Researcher: The target is an ester cyclase from Streptomyces albus: MNDRRFSDLDESVQDELTYNDKVLTRQEYADMIAADIKAVPDLRFDAHLLLTDDDIVACRLWFDCTPTGTLFGQTPTGRRISFGEHVFYRFRAGRIAQVWSLIDRDAVATQLTG

The starting binder is a nanobody, numbered sequentially along its chain: QVQLQESGGGLVQAGGSLRLSCAASGNIASNFLMGWYRQAPGKEREFVAAIFVALYIDYADSVKGRFTISRDNAKNTVYLQMNSLKPEDTAVYYCASGNGRYWGQGTQVTVSS

The predicted pose of the binder on its target:
């Protein structure tokens, strides 16, 4: 299980950030991530591609899990699923200031309903 | 370009603890994904733990509950706290950054029974 370390978010995320062009507080971002992680206690992740340029990270993350709670609006079915996320992070003063995230929600829905 | 320096290895009795450190050069973006791997004599290098900026942490099944990875962004340093050590944990431990693009020289951990 990928464990969240919320005490580290003060050192990793700005007080306010943009997430897909919406302003979130650090706490709102943490709550969103925590809810997702709680739904998938066996989550494994891998970075299939990771590129950096100055203060930007661009990556393709690959996730593997068996959801036990609602994930991206989908009810758990007991099925093991895999899906990708394409995500860009921009840093300011060593902390995340912007996130552009695109998760393959169709793959999640298809695999959960079979 | 990233350079990695491991420290904290040594000899310890079974059931004991060690804390490994990996100091990294470069910036937070270059070191966004950092991890620990290990290689015992005659075996292939294997995954131990990874940390993705402190948002996601992953462990090999063999170390879950015993090892904890953490990160200090101000020092650009990643740590591996190893508790309840077993002889099977004996290996050279390597720090990696950039999805395996950069590697340290390794630090020896020896667990005696």
């Amino acid at each position: 299980m990928n464990d969240r370390r919320f005490s580290d978010l003060d050192e990793s995320v700005q007080d306010e950030l943009t997430y897909n062009d919406k302003v979130l507080t650090r706490q709102e971002y943490a709550d969103m991530i925590a809810a997702d992680i709680k739904a998938v206690p066996d989550l494994r992740f891998d970075a299939h591609l990771l590129l950096t340029d100055d203060d930007i990270v661009a990556c393709r993350l690959w996730f593997d899990c068996t959801p036990t709670g609602t994930l991206f609006g989908q009810t758990p079915t007991g099925r093991r699923i895999s899906f990708g996320e394409h995500v860009f992070y921009r840093f300011r003063a060593g902390r995340i200031a912007q996130v552009w995230s695109l998760i393959d929600r169709d793959a999640v829905a298809t695999q959960l309903t079979g | 370009q990233v350079q990695l320096q491991e420290s904290g290895g040594g000899l310890v009795q079974a059931g004991g603890s060690l804390r490994l450190s990996c100091a990294a050069s470069g910036n937070i973006a270059s070191n966004f994904l950092m991890g620990w791997y290990r290689q015992a004599p005659g075996k292939e290098r294997e995954f131990v733990a990874a940390i993705f900026v402190a948002l996601y942490i992953d462990y090999a099944d063999s170390v879950k509950g015993r090892f904890t990875i953490s990160r200090d962004n101000a020092k650009n340093t990643v740590y591996l706290q190893m508790n309840s050590l077993k002889p099977e944990d004996t290996a050279v431990y390597y720090c990696a950054s950039g999805n395996g693009r950069y590697w340290g020289q390794g630090t020896q951990v020896t667990v005696s029974s």

Modeller: All structures and effects on binding here are computed estimates, untested by experiment.

Researcher: Binder D58, in CDR2, forms a salt bridge with target R44 and rests against F45. Does D58E raise predicted binding?

Modeller: It doesn't; predicted binding is about flat, so D58 stays. Glutamate touches target R44 and F45 and hydrogen-bonds to the F45 backbone, but lacks the salt bridge. The longer acid may simply trade one polar interaction for another.

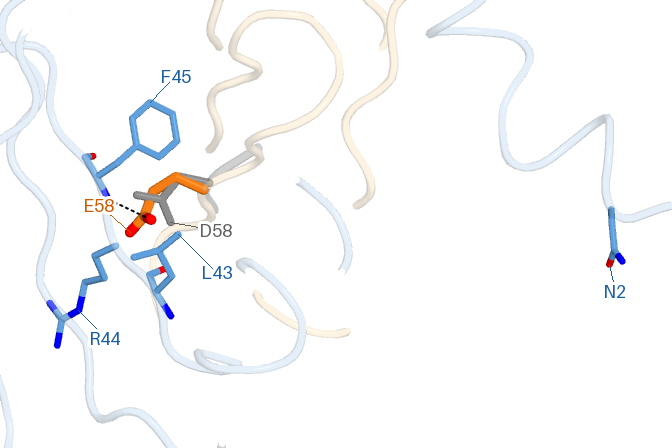
D58E beside target R44 and F45, with the old side chain gray, the new one orange and target residues blue. These views use one predicted model apiece and draw its polar contacts as dashes; only those that persist from model to model count as bonds in the text.

Researcher: Binder F52, in CDR2, lies against target F45 and L61. Does F52L disrupt the modelled association?

Modeller: No, association is predicted to improve, and this variant becomes the parent. Leucine keeps both contacts, while binder L33 gains target F45 and binder L55 gains target Y29. A smaller hydrophobic side chain may let its neighbours settle closer in this setting.

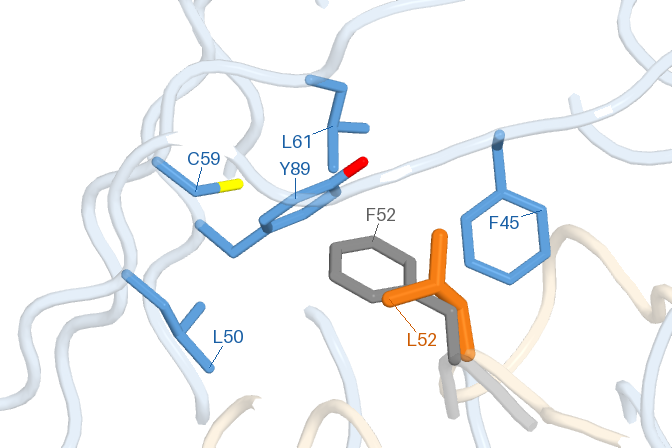
F52L with target F45, L61 and Y89.

Researcher: In CDR1, binder F32 covers the target's strand residues V57, Y89 and F91. How does the F32L variant compare with the parent?

Modeller: It is predicted to bind more weakly and is dropped. Leucine meets the same residues. Binder V53 gains target I96 and binder Y59 gains a backbone hydrogen bond to target R44, but binder L55 loses target Y89. Leucine may fill this hydrophobic patch less well, though the contacts are inconclusive.

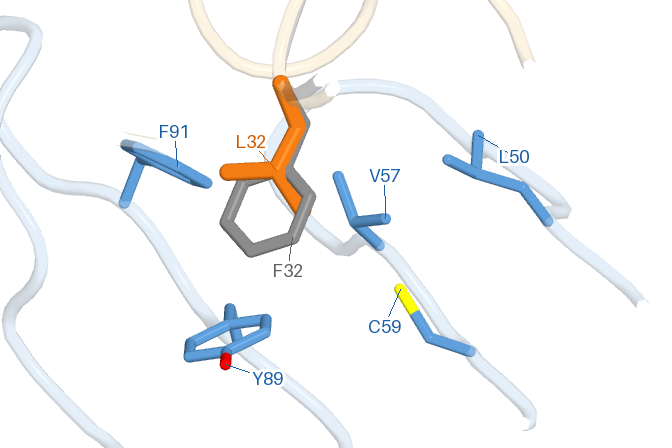
F32L with target V57, Y89 and F91.

Researcher: Binder I28, also in CDR1, touches target F91 and G94. Is I28S expected to raise binding?

Modeller: No, computed binding hardly moves, and I28 stays. Serine keeps both contacts and adds a hydrogen bond to the target's G94 backbone, while binder N73 comes against target E11. The new bond may offset the loss of hydrophobic surface.

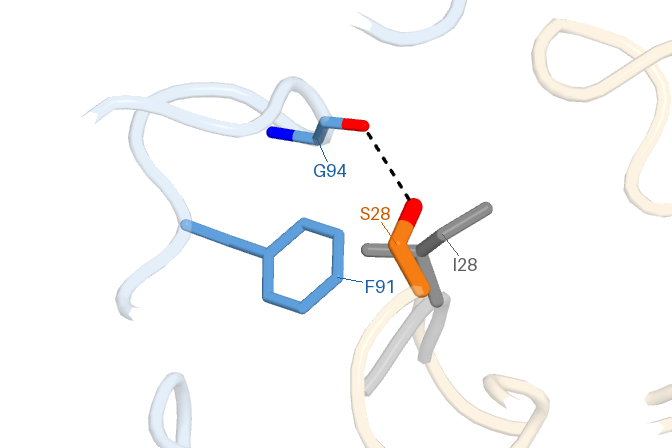
I28S beside target F91 and G94.

Researcher: I28F puts a ring in place of that isoleucine, next to target F91 and G94. Does it disrupt association in the model?

Modeller: Yes, predicted association weakens, so the parent stands. The ring touches the same pair, and binder D61 gains a salt bridge to target R44, so the contacts don't explain the decline. Since serine is tolerated, room here may be limited.

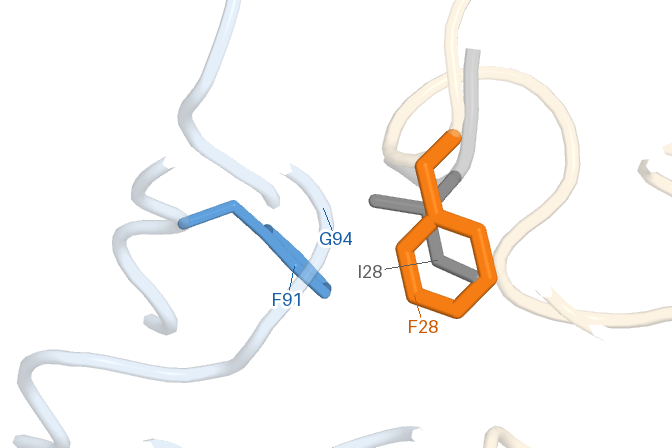
I28F beside target F91 and G94.

Researcher: Binder A29, in CDR1, sits against target D55 and F91. How does A29V fare against the parent?

Modeller: It is predicted to bind far more weakly and is discarded. The model cannot place this variant reliably, so its contacts are unknown. One possibility is that a branched side chain overfills a space suited to alanine's methyl group.

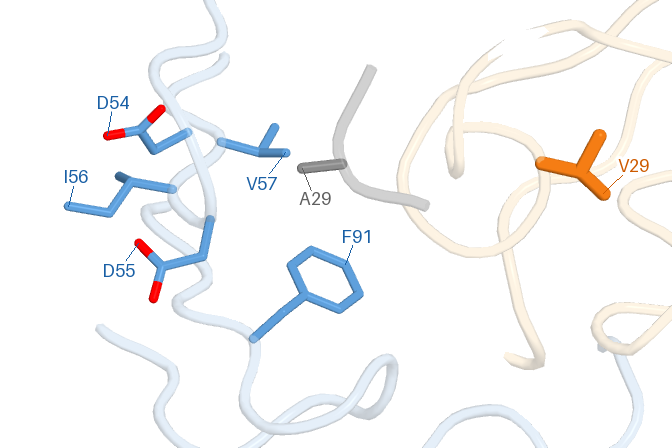
A29V laid onto the parent's pose, near target D54, D55 and F91.

Researcher: Next along CDR1, binder S30 only grazes target T52. Does S30L increase predicted binding?

Modeller: It doesn't; it lowers it in the model, and S30 stays. Leucine finds no lasting partner. Binder A29 gains target T52 but loses F91, and binder F32 gains target L50 and C59. Binder N27 loses its hydrogen bond to the target's D54 backbone, and binder L55 loses target Y89. This suggests an unfavourable shift of CDR1.

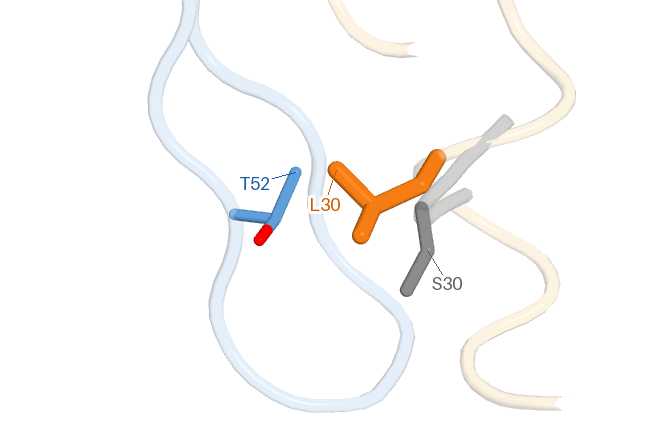
S30L near target T52.

Researcher: F32M replaces the binder ring lying on target V57, Y89 and F91. Is association predicted to suffer?

Modeller: No, it is predicted to strengthen, and F32M joins F52L in the parent. Methionine keeps those contacts, and binder framework residue D61 gains a salt bridge to target R44. The flexible, unbranched chain may follow this surface better than phenylalanine or leucine does.

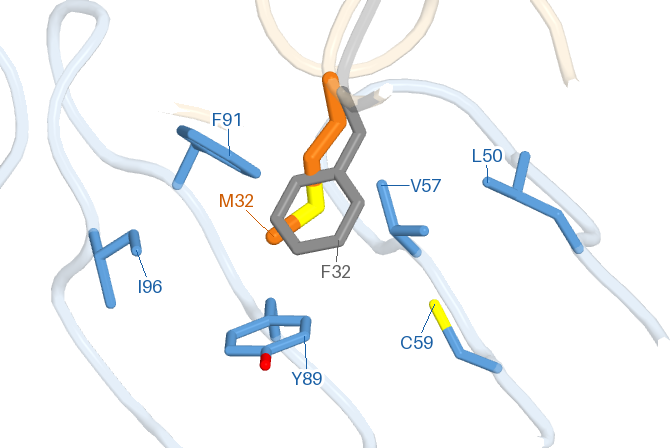
F32M with target V57, Y89 and F91.

Researcher: Binder Y56, in CDR2, nestles among target L43, F45, L61 and F63. Describe how Y56N compares with the parent.

Modeller: Its computed binding is far weaker, so Y56 stays. Asparagine retains only target F45, although binder L55 picks up target L9. A short polar amide probably covers this hydrophobic cluster poorly and is costly to remove from water.

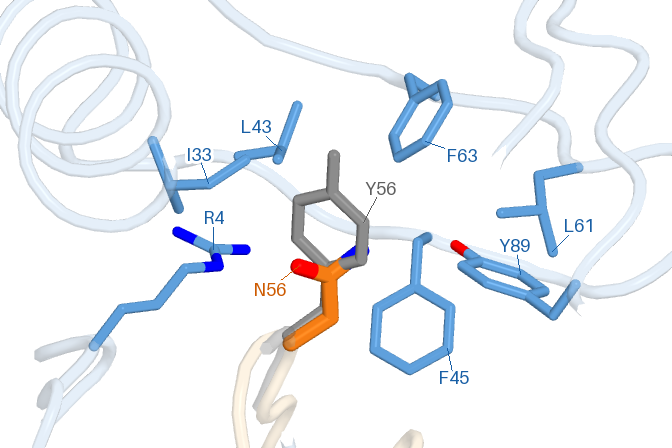
Y56N among target L43, F45, L61 and F63.

Researcher: Back at binder A29, whose methyl meets target D55 and F91, does A29R raise modelled binding?

Modeller: No, predicted binding falls sharply, and the edit is dropped. Arginine touches target D54, D55, V57 and F91 and hydrogen-bonds to the D54 backbone. However, binder N27 loses its own bond to that backbone, binder V53 loses target S12, and binder Y56 loses target L43. As with valine, bulk seems to disturb the fit, even with acidic residues close to the new positive charge.

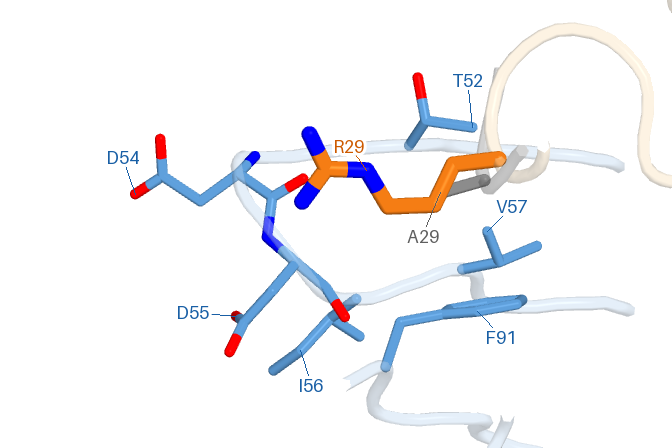
A29R with target D54, D55, V57 and F91.

Researcher: Binder L33, in CDR1, contacts target F45 and L50. Does L33E disrupt the predicted association?

Modeller: Yes, association weakens in the model, so L33 remains. Glutamate keeps target L50 but loses F45, and binder L55 loses target Y29. A carboxylate probably suits this nonpolar surface poorly, since neither residue can balance its charge.

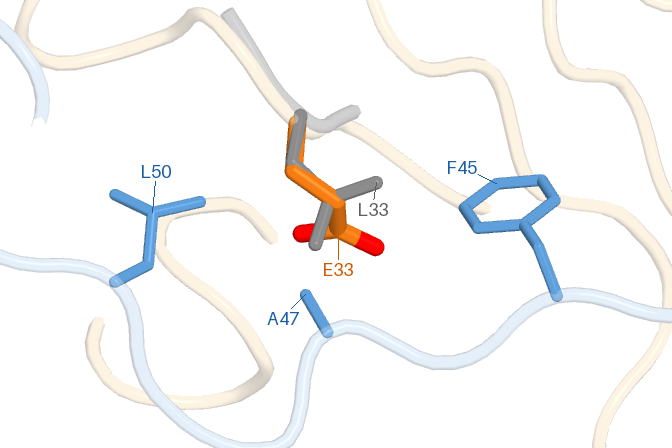
L33E beside target F45, A47 and L50.

Researcher: Binder M32 now lies across target V57, Y89 and F91. How does the M32I variant compare?

Modeller: It is expected to bind much as the parent does, so M32 stays. Isoleucine holds those contacts and adds target L50, while binder V53 loses target S12. Isoleucine and leucine are the same size yet fare differently here, which suggests that shape matters and that methionine's flexibility is not essential.

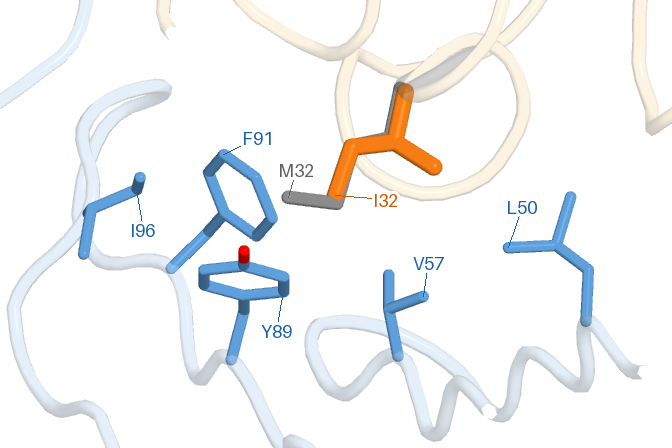
M32I with target L50, V57, Y89 and F91.

Researcher: Binder V53, in CDR2, touches target S12 and I96. Say whether V53Y raises predicted binding.

Modeller: It does in the model, and V53Y is carried forward. Tyrosine keeps both contacts, reaches target F91 and hydrogen-bonds to the backbones of target S12 and G94. Binder Y56 gains target I37, while binder N73 loses its bond to the target's E11 backbone. The likely benefit is a ring that extends the packing, tipped with a hydroxyl that can both donate and accept hydrogen bonds.

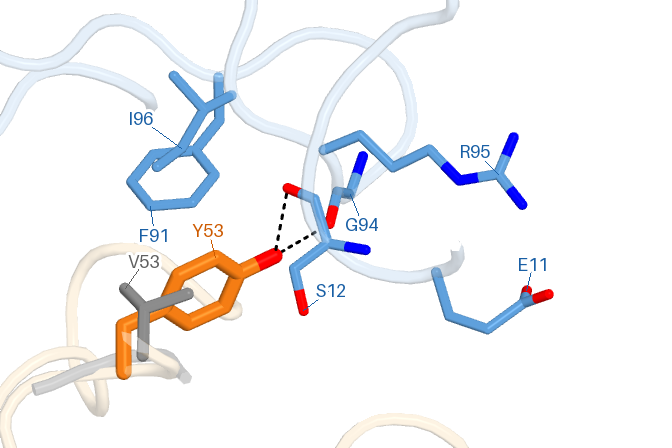
V53Y among target S12, F91, G94 and I96.

Researcher: Binder I57, in CDR2, makes only glancing contact with target D3, R4, L43 and F45. Does I57T disrupt the computed association?

Modeller: No, predicted association is essentially unaffected, and I57 stays. Threonine hydrogen-bonds to target N2, while binder Y59 loses its backbone bond to target R44. At this peripheral position, the gain and loss may cancel.

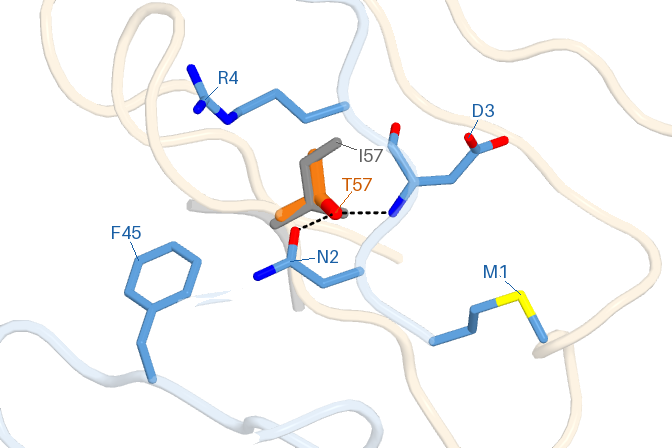
I57T near target N2, D3, R4 and F45.

Researcher: Binder D58 still pairs with target R44 through a salt bridge and lies against both R44 and F45. How does D58F compare with the parent?

Modeller: It is predicted to bind much more weakly and is set aside. Phenylalanine touches only target F45. The salt bridge disappears, along with binder Y59's backbone bond to target R44. Given that glutamate is tolerated, an acidic or at least polar side chain seems important beside this arginine.

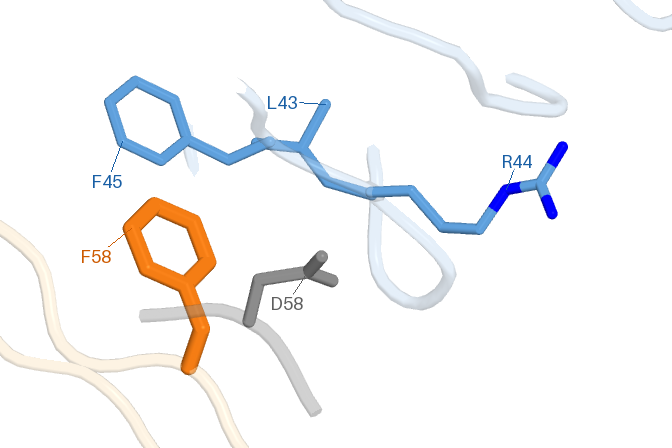
D58F beside target L43, R44 and F45.

Researcher: Binder Y56 now reaches target I37, L43, F45, L61 and F63. Is Y56L expected to raise binding?

Modeller: No, predicted binding is about level, and Y56 is retained. Leucine touches only target F45 and F63, yet that appears to suffice. The contrast with the similarly sized asparagine suggests that hydrophobic character matters more here than the ring or its hydroxyl.

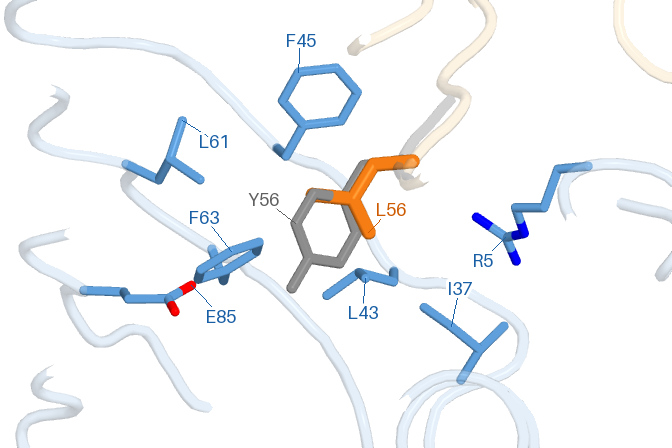
Y56L among target I37, L43, F45, L61 and F63.

Researcher: Binder L52 rests on target F45 and L61, and L52F restores the starting residue. Does that disrupt the modelled association?

Modeller: No, association is predicted to be about the same, so L52 stays. Phenylalanine keeps both contacts and adds target C59 and Y89, while binder N73 loses its hydrogen bond to target S12. Leucine's earlier advantage may depend on its surroundings, which now include binder M32 and Y53.

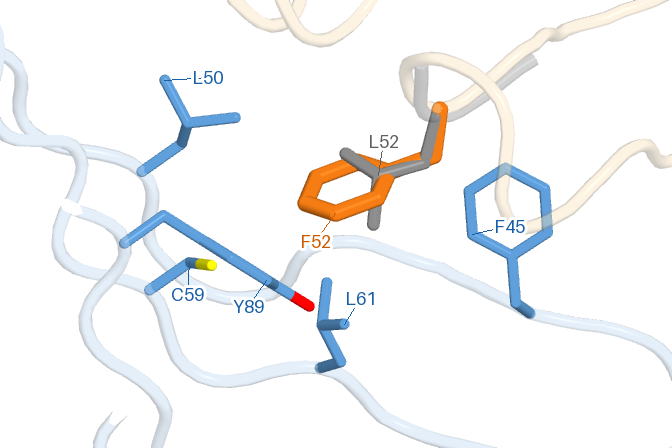
L52F with target F45, C59, L61 and Y89.

Researcher: Which design comes out best overall?

Modeller: The one carrying F32M, F52L and V53Y. It is predicted to bind far better than the starting nanobody, and its interface is modelled with confidence. Its sequence is: QVQLQESGGGLVQAGGSLRLSCAASGNIASNMLMGWYRQAPGKEREFVAAILYALYIDYADSVKGRFTISRDNAKNTVYLQMNSLKPEDTAVYYCASGNGRYWGQGTQVTVSS

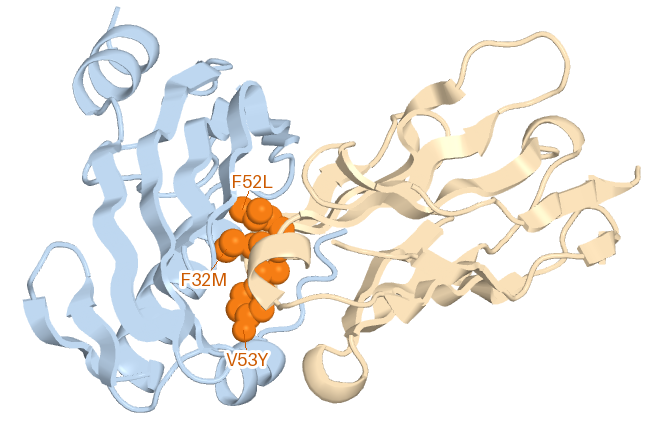
The whole final complex, with the target pale blue, the binder pale orange and the side chains changed by F32M, F52L and V53Y as orange spheres.

Researcher: What does this target want from a binder?

Modeller: The predictions favour hydrophobic cover for the target's strands, around F45, L50, L61 and F63 and around V57, Y89 and F91. On the binder, that means methionine or isoleucine at 32, leucine at 33, and tyrosine or leucine at 56. Leucine suits 52, with phenylalanine comparable in the final setting.

They also favour polar anchors around that patch: tyrosine at binder 53 to reach the backbones of target S12 and G94, and an acid at binder 58 beside target R44. In CDR1, they favour keeping A29 and S30 small, which may protect binder N27's bond to the target's D54 backbone. Binder 28 accepts isoleucine or serine, and 57 accepts isoleucine or threonine.

The predictions argue against added bulk at binder 28 to 30, leucine at 32, a negative charge at 33, a short polar residue at 56, and a nonpolar ring in place of the acid at 58.